# Fitting an antibody to a Ralstonia aspartic protease

The surface this antibody covered was a patch of strands and bordering loops on an aspartic protease from Ralstonia, possibly just one domain of it. Threonines and lysines ran along the strands, while the loops offered leucine, proline and tyrosine. All structures and outcomes here were computed, and none was measured in an experiment.

The target sequence: MKITKITGKKSFLFAVATAGMLIAGYASAQQSVELTGKNLTANCVRFYVNGNQDVKPGDTRLLGTVKSKQTFMGSIFKSRTCGGAAIQNFWYTTNTAAKQTWNPPYAAKN

The starting antibody variable domains: VH: EVQLVESGGGLVQPGGSLRLSCAASGFTGIPLIMHWVRQAPGKGLEWVASIVLVSGYTSYADSVKGRFTISADTSKNTAYLQMNSLRAEDTAVYYCAREVQEYWYSPDYRYYWGQGTLVTVSS VL: DIQMTQSPSSLSASVGDRVTITCRASQSIGSVLAWYQQKPGKAPKLLIYSASKLESGVPSRFSGSRSGTDFTLTISSLQPEDFATYYCQQDIRNPWTFGQGTKVEIK

Structure prediction before any mutation:
């Protein structure tokens, strides 16, 4: 299999989210997808997927089943317990693949 | 061609030290985590340590905490395992394994292993 | 830690036999499970990733499946080169954990 590094262009949706619009995903297809998150930061990460899911550095979490083509937020916290204020937010928009992964901070640097 | 090459194994007395290296080459995907996994003679696979490559975050098995230190030099694509205060029960083949993704947001994590390097701790 | 309980620990089979190896996770891991083949003196070789996807260059007689927390590796028609030890491994939770191994021996 040829491996192509695909760096997505910076999301146009990022600018819209900062304008106070509803960030709830737009359901344009009825596919259910399984989302997995892996925290590759040195900090606690919260995934706002099926409730708040706090993930320690190096850990993976089965975030659960969600709909395709929906945008989800995550936050990076200075503390190991996700206490206090988030120091950085990041986003992921699900595609139609039945299983997907979300591995901050790589996505946060697009 | 993807390749992981371990080195630094050998015969050492109890209480001694060794430093293992794992050199990576030929990878075009996104590197996630480097792992050390050991296998004692005739036994199964046992995870030892990991380092998250982008953040430097390290984790250790309870059996090696305080004695082993994992590190990485990303400029050399090389990970290291410093093993101190070695015991007979540390005798094993030590494998490095690299966890990658082929592309951003791939549905899959992929795993590549080196050939292993033998560490023998004996009086 | 997530425990991976693999069975059987060993089996004897003839060339051409259908072989089934199972692995049970102590909690949900989704499909984040790998299967490895290991021959004496060699490193583990990845066969199956993501529970059911075949690694490049692995013969199509190998397959993997999932039902909840139960995972199965199947060899549809055992070949002489398939006599080895097989391991499952989860990657949903750090640290990695492995099944105890299944040694497949010639009958």
């Amino acid at each position: 299999m040829k491996i192509t590094k695909i760096t997505g262009k910076k999301s146009f949706l990022f600018a819209v989210a900062t304008a106070g619009m509803l960030i709830a995903g737009y359901a344009s297809a009825q596919q259910s997808v399984e989302l997995t998150g892996k925290n590759l930061t040195a900090n606690c990460v919260r995934f706002y997927v099926n409730g708040n899911q706090d993930v320690k550095p190096g850990d993976t979490r089965l975030l659960g089943t969600v709909k395709s083509k929906q945008t989800f937020m995550g936050s990076i916290f200075k503390s190991r317990t996700c206490g206090g204020a988030a120091i950085q937010n990041f986003w992921y928009t699900t595609n139609t693949a039945a299983k997907q992964t979300w591995n901050p901070p790589y996505a946060a640097k697009n | 061609e993807v390749q992981l090459v371990e080195s630094g194994g050998g015969l050492v007395q109890p209480g001694g030290s060794l430093r293992l290296s794992c050199a990576a080459s030929g990878f075009t995907g996104i590197p996630l985590i480097m792992h050390w996994v050991r296998q004692a003679p005739g036994k199964g696979l046992e995870w030892v340590a990991s380092i998250v490559l982008v953040s430097g975050y390290t984790s250790y098995a309870d059996s090696v905490k305080g004695r082993f230190t994992i590190s990485a030099d990303t400029s050399k694509n090389t990970a290291y395992l410093q093993m101190n205060s070695l015991r007979a029960e540390d005798t094993a083949v030590y494998y490095c394994a690299r966890e990658v993704q082929e592309y951003w947001y791939s549905p899959d994590y992929r795993y590549y292993w080196g050939q292993g390097t033998l560490v023998t701790v004996s009086s | 830690d997530i425990q991976m309980t693999q069975s059987p620990s060993s089996l004897s089979a003839s060339v051409g036999d259908r072989v089934t190896i199972t692995c049970r996770a102590s909690q949900s891991i989704g499909s984040v499970l790998a299967w490895y083949q290991q021959k004496p003196g060699k490193a583990p070789k990845l066969l199956i990733y993501s529970a059911s996807k075949l690694e490049s260059g692995v013969p199509s007689r190998f397959s993997g499946s999932r039902s909840g927390t139960d995972f199965t590796l199947t060899i549809s028609s055992l070949q002489p080169e398939d006599f080895a030890t097989y391991y499952c491994q989860q990657d949903i939770r750090n640290p990695w954990t492995f099944g105890q191994g299944t040694k497949v021996e010639i009958k």

Numbering runs sequentially along each chain, without an antibody numbering scheme. Each variant was built from and compared with the working design, the best up to that point.

## The heavy-chain loops

The first substitution was heavy-chain arginine 110 to tyrosine, at a CDR-H3 position with no steady target contact. The variant scored about level with the starting design and was set aside. Tyrosine found no lasting partner either. The pose shifted, exchanging light-chain salt bridges to target Glu34 and Lys38 for packing elsewhere, perhaps an even trade.

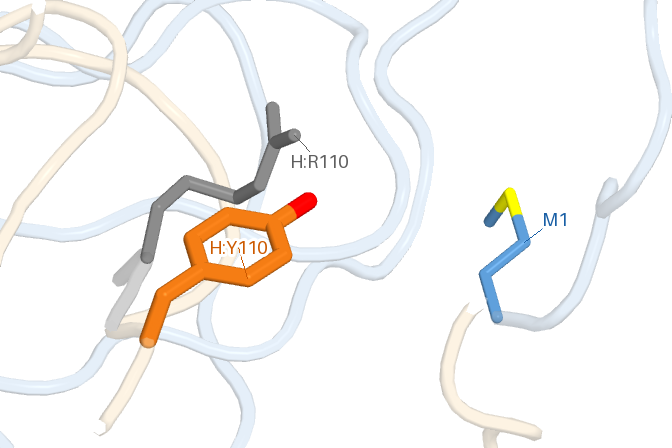
Heavy-chain arginine 110 to tyrosine, with the old side chain in gray, the new one in orange and target Met1 in blue. In every panel, a dashed line is a polar contact in that particular model; the text follows the consensus of the predictions, so the two can differ.

One variant combined heavy-chain isoleucine 33 to glycine, valine 54 to serine and tyrosine 109 to serine. Ile33 had touched target Leu40, and Val54 target Leu40, Pro105 and Tyr106. Tyr109 had lain against target Lys38 and Thr101 and hydrogen-bonded to Asn103. The predicted loss was large, and no reliable pose emerged. Stripping hydrophobic surface from all three heavy-chain loops was probably too much, though no single substitution could be blamed.

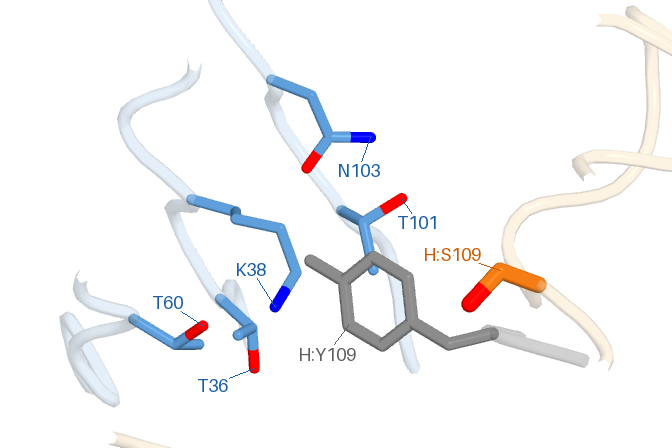
Heavy-chain tyrosine 109 to serine, laid onto the earlier pose, with target Thr36, Lys38, Thr60, Thr101 and Asn103.

Heavy-chain isoleucine 30 to glycine removed a CDR-H1 side chain that rested on target Tyr106. This scored below the working design, and its placement was uncertain. Glycine may have both uncovered the aromatic ring and loosened the loop.

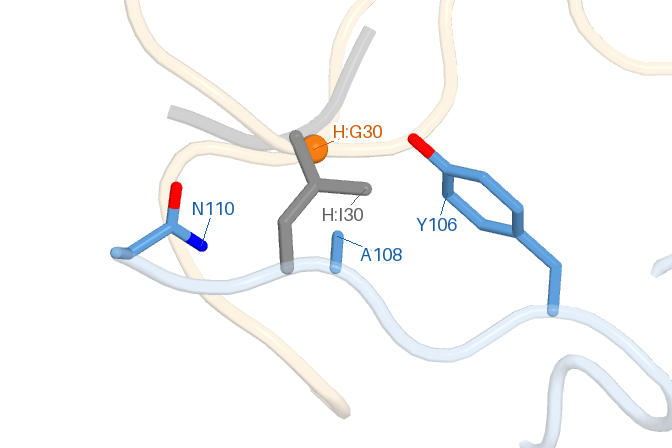
Heavy-chain isoleucine 30 to glycine, with target Tyr106, Ala108 and Asn110.

## CDR-L1 and its neighbours on the strands

In CDR-L1, light-chain serine 31 to tyrosine replaced a residue that touched and hydrogen-bonded to target Lys99. A large predicted gain made this the working design. The tyrosine only grazed target Thr36 and Thr101, but heavy-chain Tyr105 gained backbone hydrogen bonds with target Thr101, while light-chain Arg66 lost its salt bridge to target Glu34. The benefit may have been indirect, with the ring helping CDR-H3 settle against the strand.

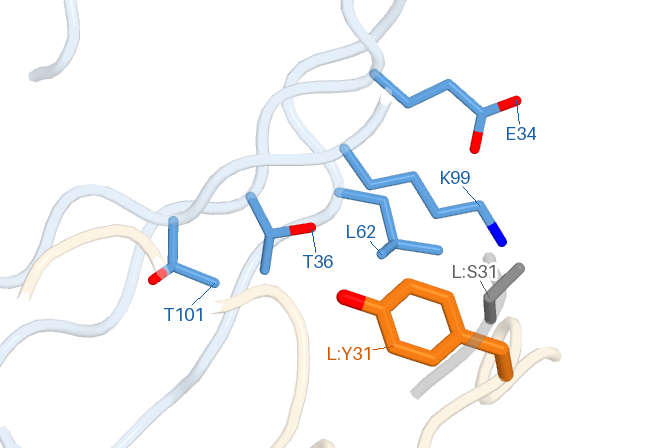
Light-chain serine 31 to tyrosine, with target Glu34, Thr36, Leu62, Lys99 and Thr101.

Light-chain tyrosine 31 to phenylalanine took just the hydroxyl off that lightly touching ring. The variant scored far below the working design. Phenylalanine settled against target Glu34 and Lys99, heavy-chain Tyr105 lost its backbone bonds to target Thr101, and heavy-chain Ile30 left target Tyr106. Since serine had also done much worse than tyrosine, the position seemed to need ring and hydroxyl together, though no hydrogen bond from the tyrosine explained why.

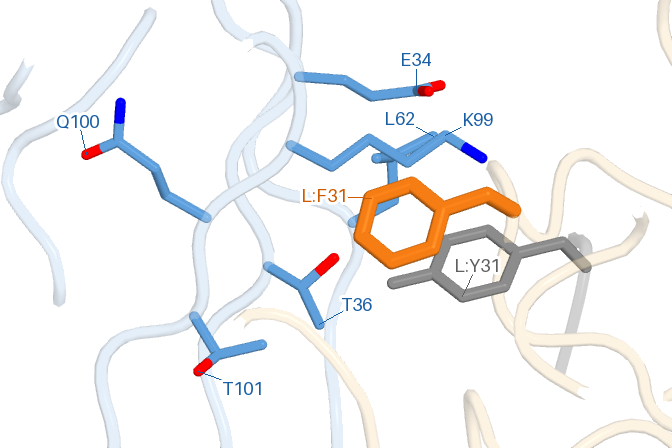
Light-chain tyrosine 31 to phenylalanine, with target Glu34, Thr36, Leu62, Lys99 and Thr101.

Next door, light-chain valine 32 to tyrosine enlarged a residue with no consistent target contact. The prediction hardly moved, so the working design kept valine. The tyrosine lay on target Thr36 and hydrogen-bonded to it, but light-chain Asp91 lost its salt bridge to target Lys38, which may have cancelled the benefit.

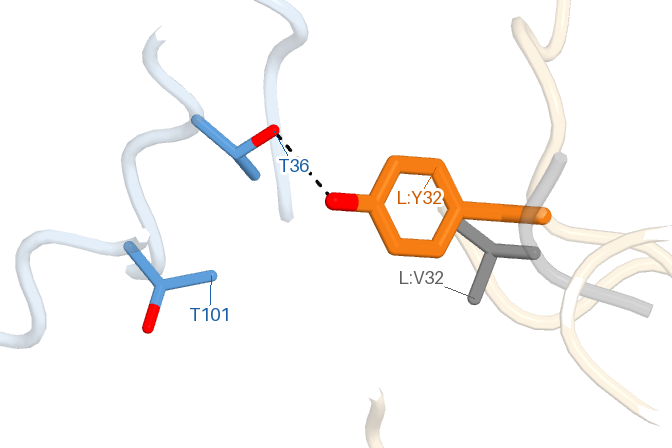
Light-chain valine 32 to tyrosine, with target Thr36 and Thr101.

Light-chain valine 32 to tyrosine returned alongside light-chain isoleucine 92 to threonine and heavy-chain tyrosine 105 to leucine. Val32 had lacked a steady partner, while Ile92 had touched target Thr60 and Leu62 and bonded to the Thr60 backbone. Tyr105 had touched target Asn95 and made backbone bonds to Thr101. Together they scored above the working design, and all three were carried forward.

Light-chain Tyr32 now hydrogen-bonded to target Thr36 and covered both it and Thr60. Light-chain Thr92 kept the backbone bond, and heavy-chain Leu105 merely brushed the target. Heavy-chain Tyr109 reached target Thr36 and light-chain Tyr31 reached Leu62, although the light-chain Asp91 salt bridge disappeared. Closer packing across the strands was a plausible cause, but the credit belonged to the set.

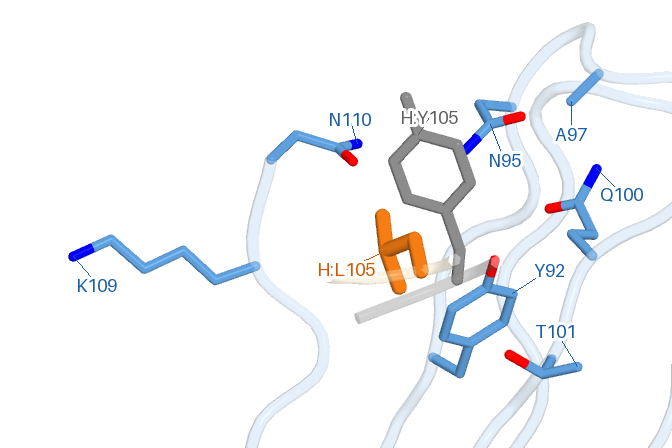
Heavy-chain tyrosine 105 to leucine, with target Tyr92, Asn95, Thr101, Lys109 and Asn110.

Light-chain tyrosine 32 to glycine removed the ring lying over target Thr36 and Thr60. A large predicted loss followed. Glycine held no contact, heavy-chain Tyr109 slipped off target Thr36, and light-chain Tyr31 left target Lys99. Valine had been tolerated earlier, so the damage probably reflected an empty space or a floppier loop more than the missing hydrogen bond.

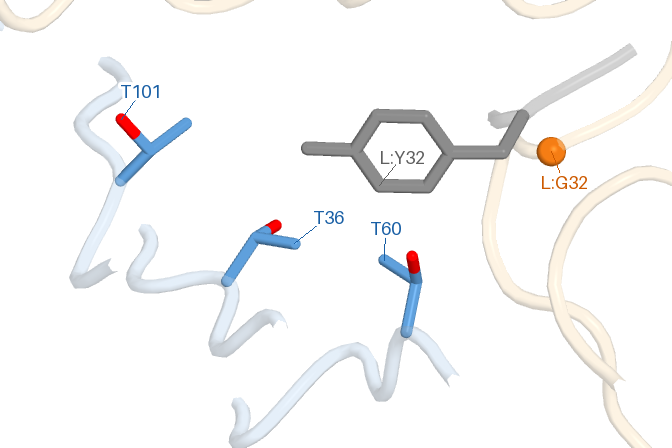
Light-chain tyrosine 32 to glycine, with target Thr36, Thr60 and Thr101.

## The Leu40 loop and the Lys99 strand

Heavy-chain isoleucine 33 to glycine was then made alone, removing a side chain that touched target Leu40 and Gly58. The score was essentially unchanged, and isoleucine stayed. Glycine made no steady contact, but heavy-chain Leu32, Val52 and Val54 presumably covered target Leu40 well enough. This hinted that the earlier triple substitution had suffered more from heavy-chain positions 54 or 109, though the background had since changed.

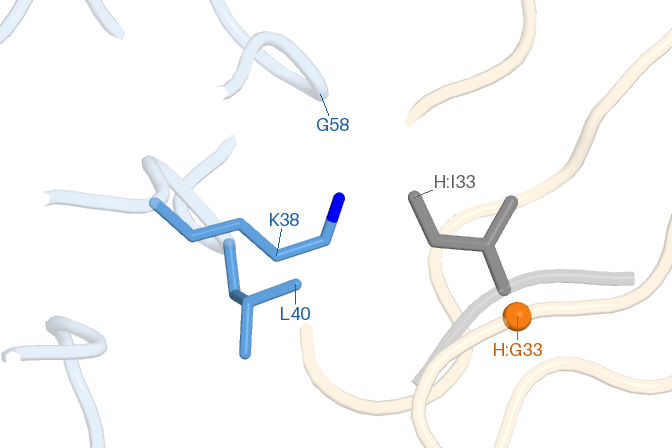
Heavy-chain isoleucine 33 to glycine, with target Lys38, Leu40 and Gly58.

Another variant joined heavy-chain serine 55 to tyrosine with light-chain glycine 30 to tyrosine and light-chain tyrosine 32 to leucine. Ser55, in CDR-H2, had hydrogen-bonded to the backbone of target Leu40 and Thr41 and nestled against Thr41 and Ala42. Gly30 had skimmed target Leu62, and Tyr32 had covered target Thr36 and Thr60. The combination fell far below the working design and could not be placed with confidence. Crowding from the new rings or the loss of hydrogen bonds could each have contributed.

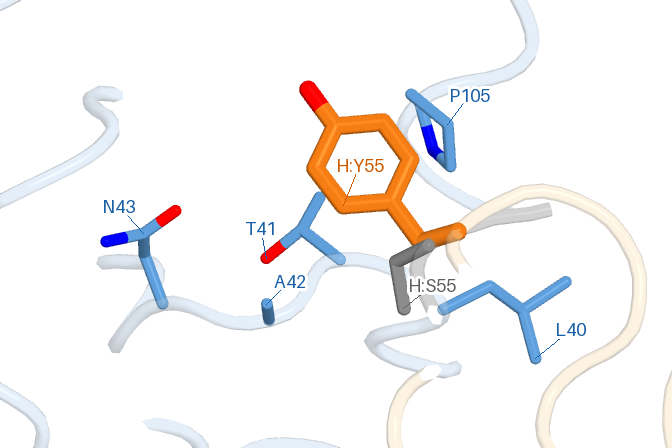
Heavy-chain serine 55 to tyrosine, with target Leu40, Thr41, Ala42, Asn43 and Pro105.

Light-chain tyrosine 31 to glutamate put a negative charge where the ring now lay against target Leu62 and Lys99. The result was a predicted loss. Glutamate formed a salt bridge with target Lys99 but also sat close to target Glu34, and heavy-chain Tyr109 lost touch with target Thr36. Repulsion and lost packing likely outweighed the new charge pair.

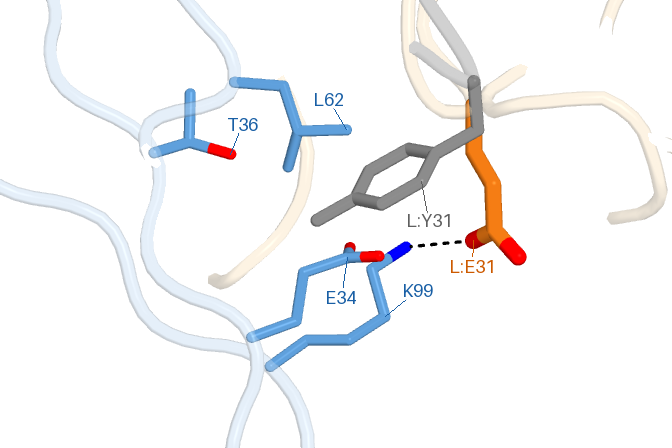
Light-chain tyrosine 31 to glutamate, with target Glu34, Thr36, Leu62 and Lys99.

Heavy-chain serine 55 to aspartate altered only the residue bonded to the backbone of target Leu40 and Thr41. It brought a large predicted loss and left no dependable pose. Serine's small hydroxyl can donate a hydrogen bond, whereas charged aspartate cannot and is costly to bury. The snug site probably suited neither extra charge nor extra bulk.

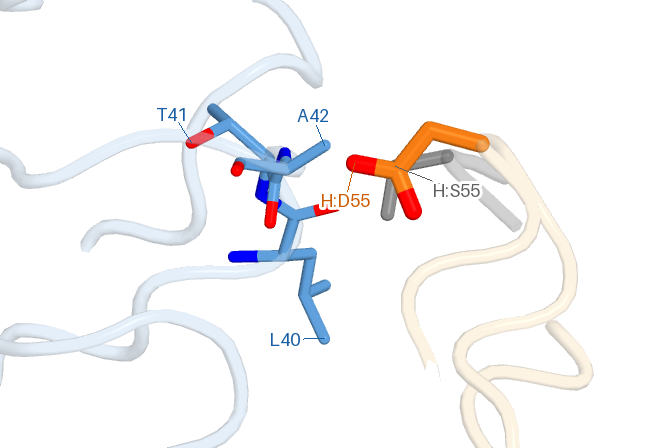
Heavy-chain serine 55 to aspartate, laid onto the earlier pose, with target Leu40, Thr41 and Ala42.

Heavy-chain leucine 32 to asparagine, heavy-chain proline 107 to asparagine and light-chain tyrosine 32 to asparagine came together. The leucine had touched target Lys38 and Leu40, the proline target Lys99, and the tyrosine target Thr36 and Thr60. This variant scored far below the working design, with its binding mode unresolved. Small polar amides were likely poor replacements for these packing surfaces, although their individual effects were unknown.

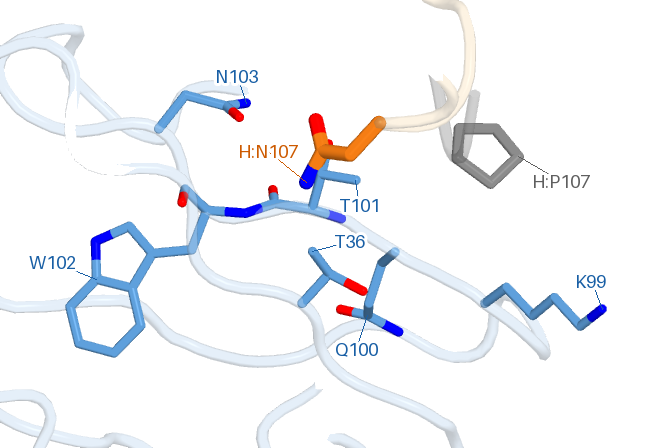
Heavy-chain proline 107 to asparagine, laid onto the earlier pose, with target Thr36, Lys99, Thr101 and Asn103.

## Around Lys38 and Thr60

Heavy-chain glutamate 99 to glycine deleted the CDR-H3 salt bridge to target Lys38. The predicted loss was large, and no convincing pose remained. The lysine, flanked by heavy-chain Leu32 and Tyr109, probably needed a countercharge, though glycine may also have unsettled the loop.

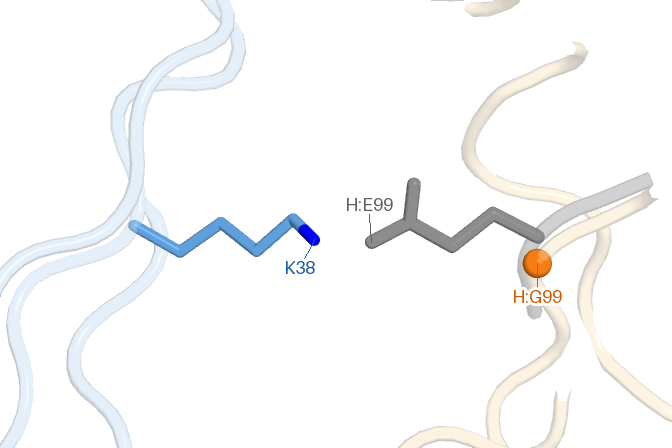
Heavy-chain glutamate 99 to glycine, with target Lys38.

In CDR-L3, light-chain aspartate 91 to glycine removed another acid, by now only in faint contact with target Lys38 and Thr60. This scored above the working design and replaced it. Glycine made no steady contact, and no new interaction explained the gain. With heavy-chain Glu99 already pairing with the lysine, the aspartate may have been paying the cost of shedding water for little return.

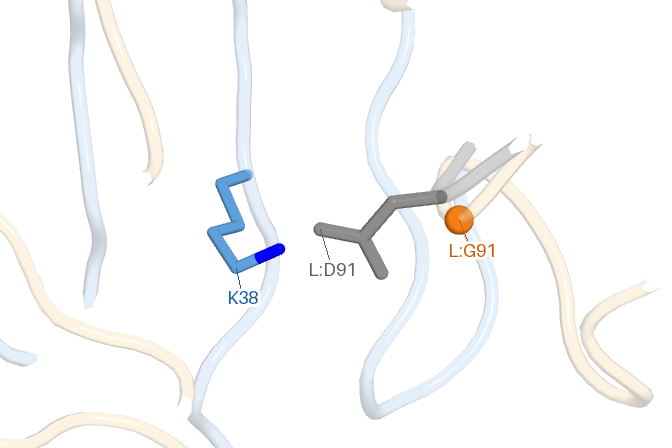
Light-chain aspartate 91 to glycine, with target Lys38.

Light-chain threonine 92 to lysine changed a residue that sat against target Thr60 and bonded to its backbone. The score dropped far below that of the working design. The backbone bond survived, but packing on target Thr60 was lost both here and at heavy-chain Tyr109, and light-chain Tyr31 came off target Leu62. A long, charged side chain apparently fitted less well than compact, branched threonine or isoleucine.

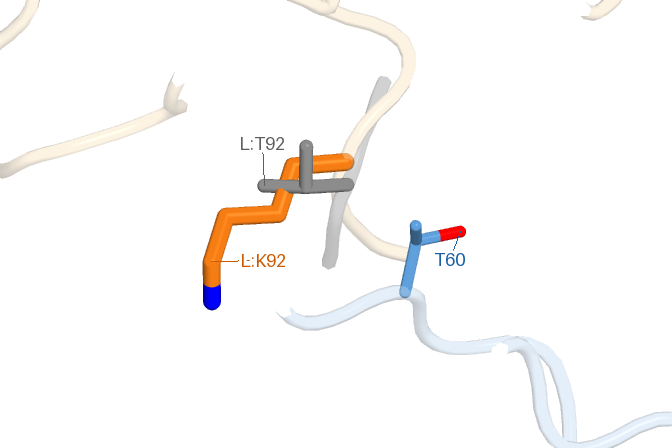
Light-chain threonine 92 to lysine, with target Thr60.

## CDR-H2 and the tip of CDR-H3

Heavy-chain serine 55 to leucine, tyrosine 57 to phenylalanine and proline 107 to phenylalanine were made together. Ser55 had bonded to the target Leu40 backbone, Tyr57 had touched target Ala42 and Pro57, and Pro107 target Lys99. The outcome was a large predicted loss. Both phenylalanines kept those contacts, with Phe57 also reaching target Arg80. Leu55 touched target Thr41 and Pro105 but lost the hydrogen bond. Heavy-chain Val54 also left target Leu40, and heavy-chain Leu105 lost its bond to target Thr101. Losing serine was a plausible cause, given the aspartate result, but replacing proline could also have reshaped CDR-H3.

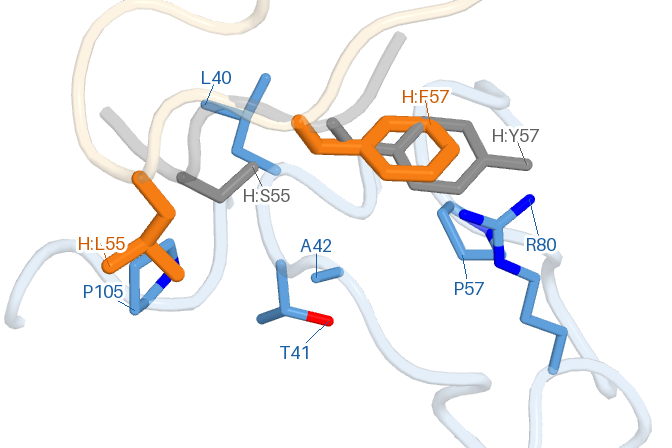
Heavy-chain tyrosine 57 to phenylalanine and serine 55 to leucine, with target Leu40, Thr41, Ala42, Pro57, Arg80 and Pro105.

Heavy-chain leucine 105 to tyrosine restored the original residue at a position whose backbone bonded to target Thr101. There was neither a predicted gain nor a loss to speak of, and leucine stayed. Tyrosine also engaged target Thr101 through its backbone, so the side chain seemed secondary. Leucine was therefore unlikely to have driven the earlier three-substitution gain.

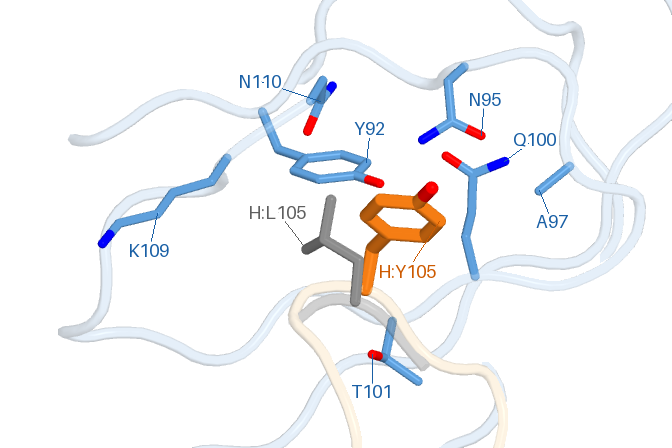
Heavy-chain leucine 105 to tyrosine, with target Tyr92, Asn95, Thr101, Lys109 and Asn110.

## What this surface wants

The best design carried heavy-chain Leu105 and light-chain Tyr31, Tyr32, Gly91 and Thr92. It scored far above the start, with a confidently modelled interface.

Its sequence: VH: EVQLVESGGGLVQPGGSLRLSCAASGFTGIPLIMHWVRQAPGKGLEWVASIVLVSGYTSYADSVKGRFTISADTSKNTAYLQMNSLRAEDTAVYYCAREVQEYWLSPDYRYYWGQGTLVTVSS VL: DIQMTQSPSSLSASVGDRVTITCRASQSIGYYLAWYQQKPGKAPKLLIYSASKLESGVPSRFSGSRSGTDFTLTISSLQPEDFATYYCQQGTRNPWTFGQGTKVEIK

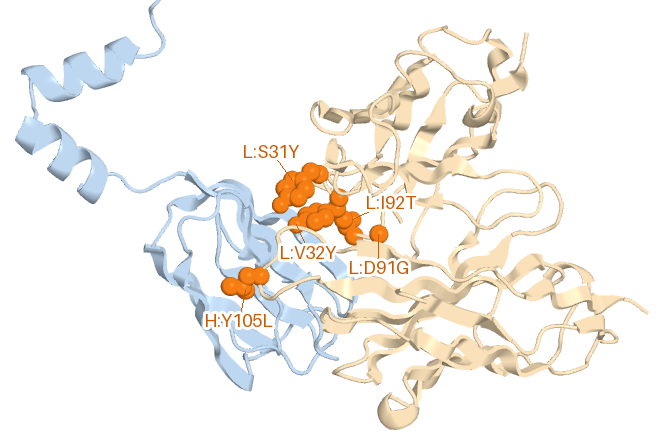
The whole final complex, with the target in pale blue, the binder in pale orange and side chains that differ from the start as orange spheres.

The predictions favored an acid at heavy-chain 99 to meet target Lys38, and a small, neutral hydrogen-bond donor at heavy-chain 55 against the target Leu40 backbone. Across the strands, they favored tyrosine at light-chain 31 by target Leu62 and Lys99, a substantial side chain such as tyrosine at light-chain 32 over target Thr36 and Thr60, and a compact residue at light-chain 92.

Heavy-chain Leu32, Val54 and Tyr109 supplied much of the modelled packing, though they were only changed in combinations, and heavy-chain Ile30 was preferred over glycine. Heavy-chain positions 33, 105 and 110 tolerated the alternatives tried.

The predictions argued against phenylalanine or glutamate at light-chain 31, glycine at light-chain 32, lysine at light-chain 92, and charge or probably bulk at heavy-chain 55. Near target Lys38, they favored keeping the well-placed heavy-chain glutamate and dropping the light-chain aspartate once it no longer made a salt bridge.